Substitutions in a minibinder against 7,8-dihydroneopterin aldolase

The target is 7,8-dihydroneopterin aldolase from Brevundimonas, an enzyme of folate biosynthesis.

Target sequence: MRFERLDVFVRGLEVEAGIGVYDHEQGRLQRLVIDVTLALEPRPIEKLGDTINYETVAEAAHAIAAEGHVGLVETFAERLARACLEDGRVRRATVRIEKPGALNAVAAPGCEIVLAR

Starting binder, 74 residues: SPAARAARRRYQMKMRRLTRAMQRFERYSQQLLVAAQGDPEQLAAVQRNIRNLGEFAQRMGEHMVEQYEEDLRQ

The site on the target includes a helix carrying E59, H62, A66 and E67, the following loop at G68 and H69, another loop from G27 to L29, and the strand residue E16. It offers acidic side chains, small nonpolar patches and exposed backbone, which the binder faces with two helices. All structures and binding outcomes here are computational estimates, and none has been measured.

Trial 1. F25A shortens a side chain on binder helix 1 that rests on target A66. When it is modeled, the complex is stabilized relative to the start. A25 still touches A66, binder R24 gains a salt bridge to target E67, and binder Y28 reaches target H69, although helix 2 gives up some contacts. The smaller residue may let helix 1 settle more closely. This variant becomes the current lead.

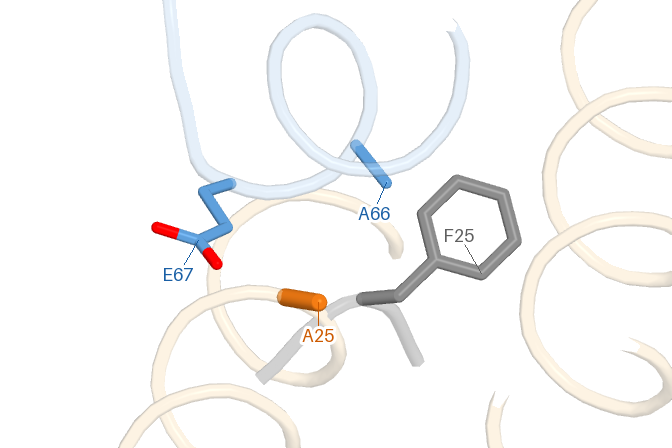
F25A beside target A66 and E67, with the old side chain gray, the new one orange and target residues blue. In every panel, a dashed line is a polar contact in that particular model; only those that persist from model to model count as bonds in the text.

Trial 2. Y28H replaces a helix 1 tyrosine that lies across target A66, E67, G68 and H69. Predicted affinity decreases relative to the current lead. H28 hydrogen-bonds to the A66 backbone and still touches E67 and G68, but not H69. The smaller ring probably covers this end of the target helix less well.

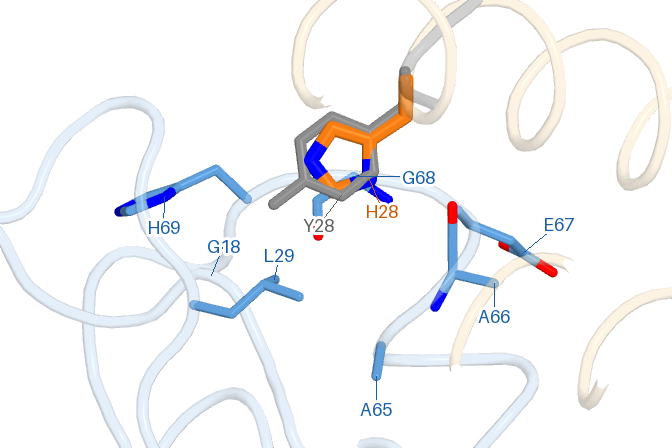
Y28H with target L29 and A65 through H69.

Trial 3. Y28N/Q42L changes the same tyrosine along with Q42 on helix 2, which touches target R28 and L29 and hydrogen-bonds to the L29 backbone. Carrying both, the binder is greatly impaired in predicted binding, and it cannot be placed reliably on the target. Asparagine lacks the ring and leucine cannot make the side-chain hydrogen bond, so either loss could be responsible.

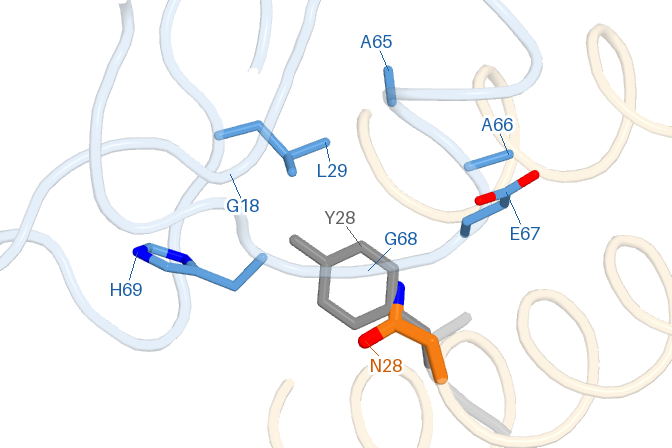
Y28N with target L29 and A65 through H69.

Trial 4. N49W replaces a helix 2 asparagine that hydrogen-bonds to the backbone of target E16. If it is introduced, the computed verdict for binding is essentially no change. W49 keeps that bond and lies against target E16, L29 and A66. Contacts elsewhere are both gained and lost, perhaps cancelling out. The current lead keeps N49.

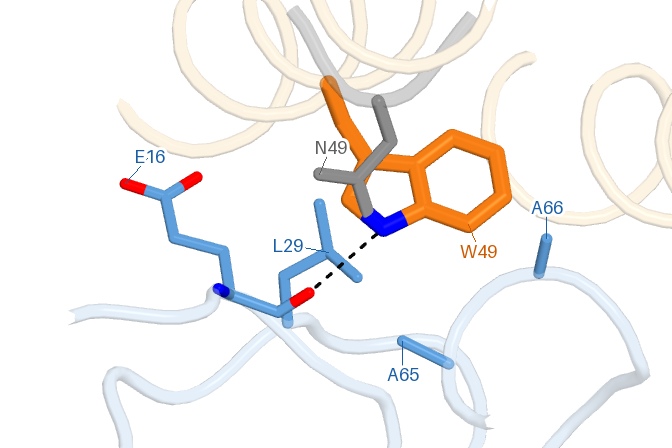
N49W among target E16, L29, A65 and A66.

Trial 5. L32K puts a charge on helix 1 where leucine contacts target G27 and L29. When it is modeled, the complex is strongly destabilized, and no dependable arrangement of the chains emerges. Lysine is probably a poor match in shape and polarity for the nonpolar side chain of target L29.

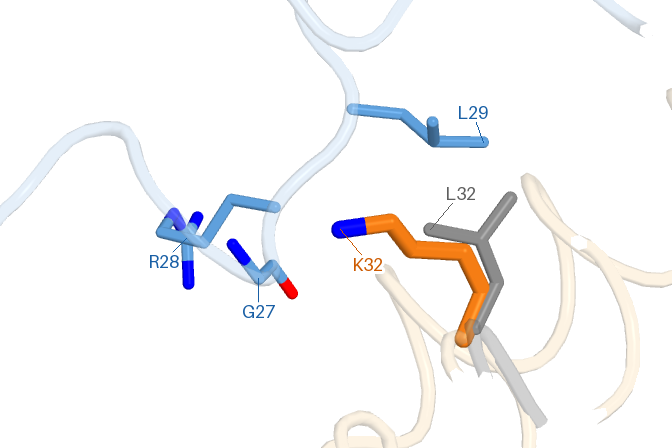
L32K facing target G27, R28 and L29.

Trial 6. Y28H/Q42D alters the tyrosine covering target A66 through H69 and the glutamine bonded to the target L29 backbone. Predicted affinity falls far below that of the current lead, and the binding geometry is uncertain. Y28H alone costs less, which suggests that aspartate adds to the damage, possibly because its side chain cannot donate a hydrogen bond.

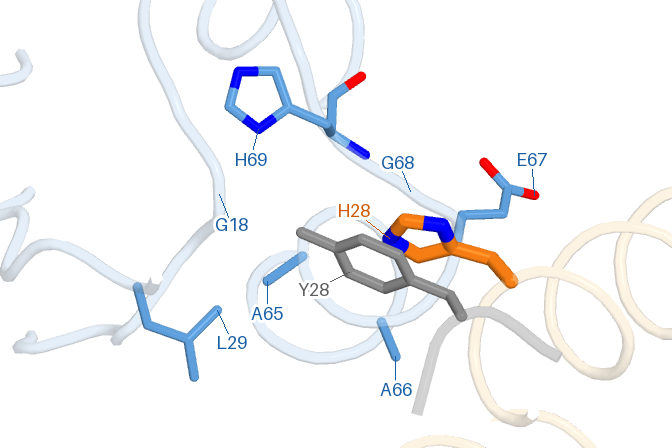
Y28H near target G18, L29 and A65 through H69.

Trial 7. L53G removes a helix 2 side chain that only grazes target A66. Carrying it, the binder is greatly improved in predicted binding. G53 also hardly meets A66, but binder R17 gains a salt bridge to target E86, and binder A21 and R48 pack against target E67 and E16, respectively. Some other contacts lapse. Glycine usually costs helix stability, so the benefit may come from making room for the binder to reseat. The current lead is now F25A/L53G.

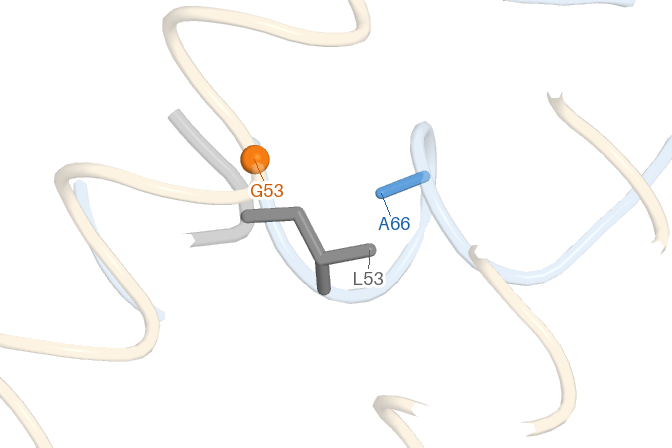
L53G opposite target A66.

Trial 8. Y28Q puts a flexible amide in place of the ring, which now rests on target E67, G68 and H69. If it is introduced, the computed verdict is a large impairment of binding. Q28 hydrogen-bonds to the backbone of target A65, A66, G68 and H69, yet packs only against G68. These bonds apparently cannot replace broad contact from a ring.

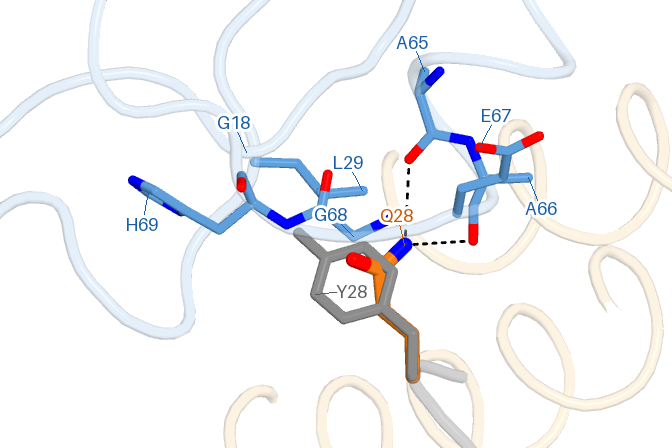
Y28Q alongside target A65 through H69.

Trial 9. F56W enlarges a helix 2 ring that sits against target A58, E59 and H62. When it is modeled, the complex is destabilized. W56 keeps the same partners and adds a hydrogen bond to H62, so the contacts do not explain the decline.

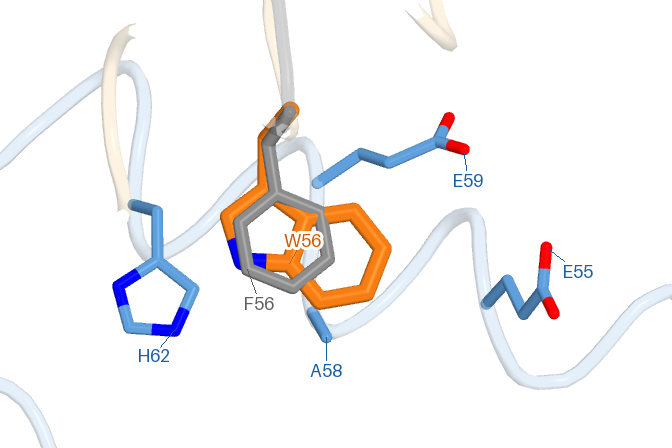
F56W with target E55, A58, E59 and H62.

Trial 10. Q42F/N49M replaces two amides. Q42 touches target R28 and bonds to the L29 backbone, while N49 touches target L29 and bonds to the backbone of E16 and A65. Predicted affinity drops steeply relative to the current lead, with no trustworthy placement of the binder. Neither new side chain can reproduce those bonds, a plausible cause, though their effects are not separated.

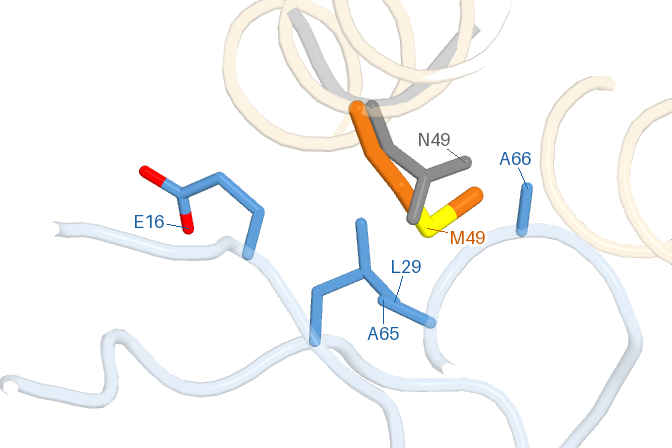
N49M laid onto the earlier design's pose, with target E16, L29, A65 and A66.

Trial 11. N49L exchanges the asparagine bonded to target E16 and A65 for a nonpolar residue of similar size. Carrying it, the binder is impaired in predicted binding. L49 touches target L29, A65 and A66 without hydrogen bonding. Since the tolerated tryptophan retains a bond to E16, a backbone hydrogen bond seems to matter here.

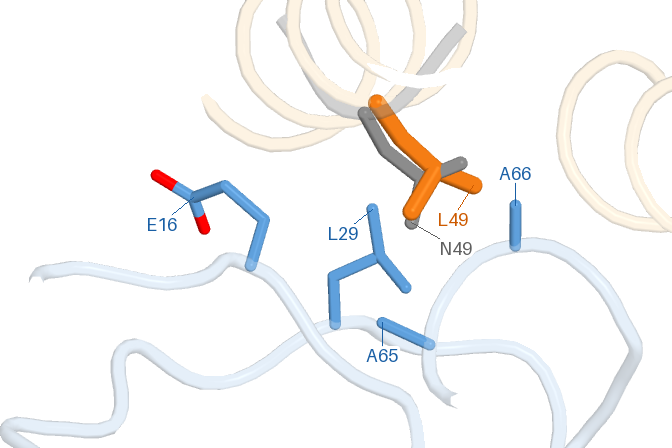
N49L among target E16, L29, A65 and A66.

Trial 12. A35Q lengthens a helix 1 residue that touches target G27. If it is introduced, binding is expected to stay about the same. Q35 contacts G27 and finds no new partner, suggesting spare room at this edge of the interface. The current lead keeps A35.

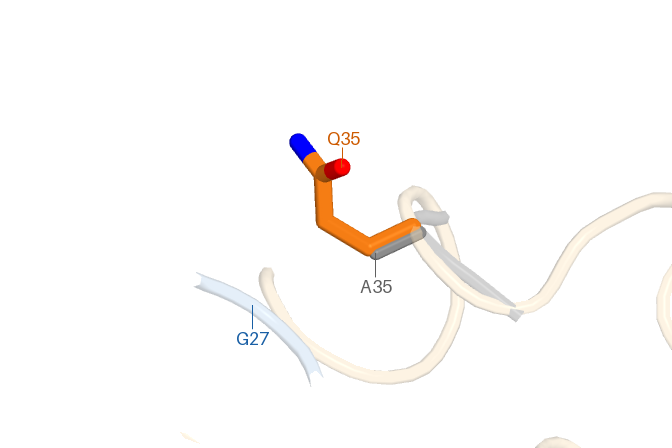
A35Q next to target G27.

Trial 13. F56L swaps the ring against target A58, E59 and H62 for a branched side chain. When it is modeled, the complex is strongly destabilized. L56 touches target E59 and A63. Among other shifts, binder R17 loses its salt bridge to target E86, and binder N49 its bond to target A65. Leucine may nudge the whole binder into a less favorable position.

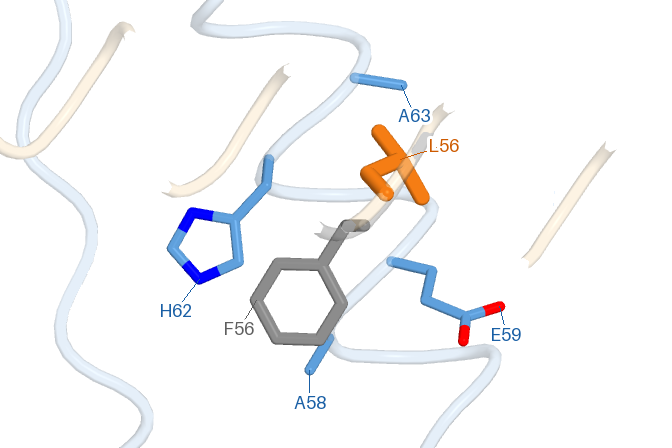
F56L with target A58, E59, H62 and A63.

Trial 14. A21K/Y28F lengthens a helix 1 alanine touching target E67 and removes the hydroxyl from the ring over target E67, G68 and H69. Predicted affinity decreases relative to the current lead. K21 touches E67 without forming a salt bridge, and F28 keeps the ring's partners and adds target L29. Farther away, binder F56 leaves target A58 and H62. The cost cannot be assigned to either substitution alone.

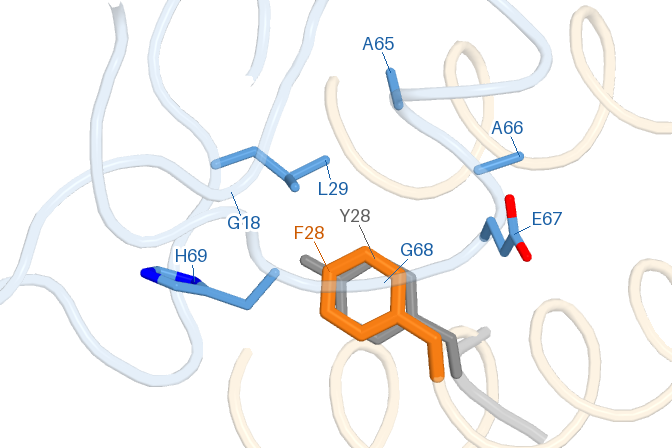
Y28F with target L29 and A65 through H69.

Trial 15. Q42N/F56A shortens both the amide at target R28 and L29 and the side chain against target A58, E59 and H62. Carrying the pair, the binder is improved in predicted binding. N42 bonds to the backbone of target G27 as well as L29, binder E41 gains a salt bridge to target R28, and A56 touches only target E59. A firmer hold on the loop, less bulk against the helix, or both may be responsible. Both substitutions join the current lead.

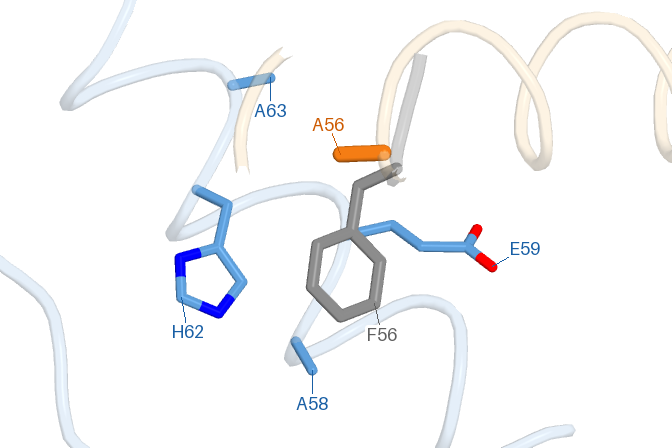
F56A with target A58, E59, H62 and A63.

Trial 16. H63R replaces a helix 2 histidine that hydrogen-bonds to target E59. If it is introduced, the computed verdict for binding is no appreciable change. R63 forms salt bridges with target E55 and E59 and touches T56. The cost of desolvating and ordering arginine may offset these pairings. The current lead keeps H63.

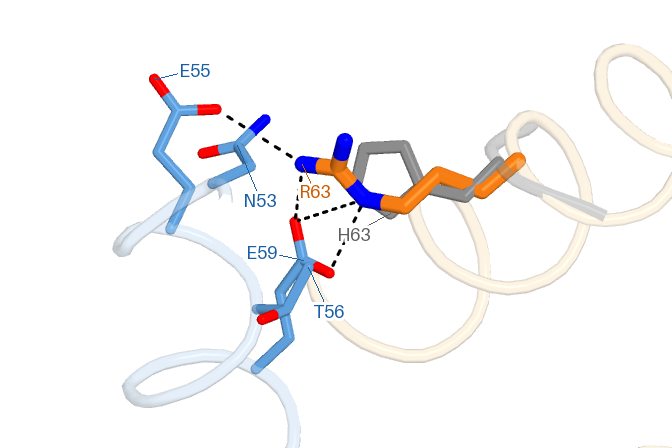
H63R near target N53, E55, T56 and E59.

Trial 17. R48N removes a helix 2 arginine that lies against target E16 and forms a salt bridge with it. When it is modeled, the complex is about as stable as before. N48 scarcely reaches E16, so the bridge probably contributes little net binding energy. The current lead keeps R48.

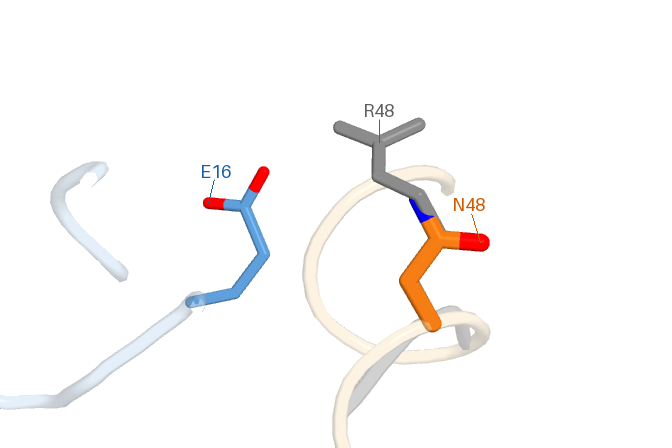
R48N opposite target E16.

Trial 18. L32F enlarges the leucine resting on target L29. Predicted affinity falls sharply relative to the current lead. F32 touches target G27, R28 and L29, but binder A35 loses G27, and binder D39 and E41 lose their salt bridges to R28. The ring probably fits this loop poorly and displaces its neighbors, so L32 stays.

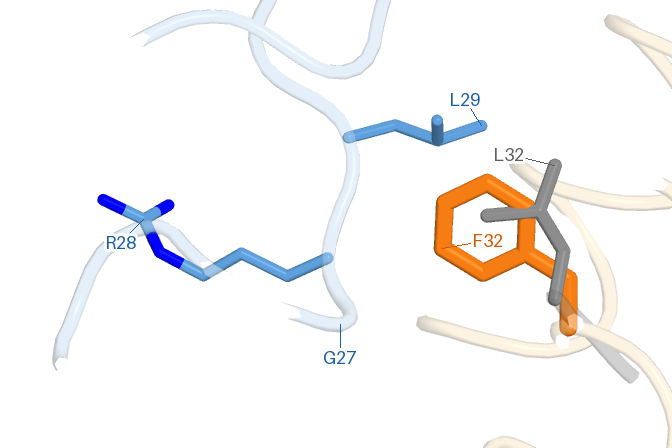
L32F facing target G27, R28 and L29.

The best design of the series is F25A/Q42N/L53G/F56A. It is predicted to bind far better than the start, and its interface is modeled with confidence.

Final sequence: SPAARAARRRYQMKMRRLTRAMQRAERYSQQLLVAAQGDPENLAAVQRNIRNGGEAAQRMGEHMVEQYEEDLRQ

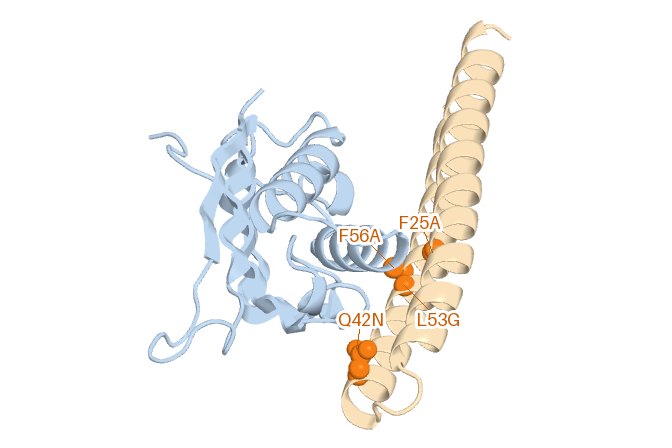
The whole final complex, with the target pale blue, the binder pale orange and side chains that differ from the start as orange spheres.

On binder helix 1, the predictions favor tyrosine at 28, spread over target A66 through H69, and leucine at 32 against target L29. They disfavor histidine or glutamine at 28, even with new hydrogen bonds, and lysine or phenylalanine at 32. Opposite target A66, they favor very small residues on both helices: alanine at 25 and glycine at 53.

On helix 2, they favor side chains that hydrogen-bond to exposed target backbone, as asparagines do at 42 and 49. Every variant with a purely nonpolar side chain at either position fares worse, although only N49L is tested alone. At 56, tryptophan and leucine are disfavored, and alanine is supported only in combination with N42.

Salt bridges surround these contacts, pairing binder R17, R24 and R59 with target glutamates, and binder D39 and E41 with target R28. Yet adding bridges at binder position 63 or removing the one at 48 changes little. Overall, the predictions favor close fit and well-placed backbone hydrogen bonds over extra bulk or charge.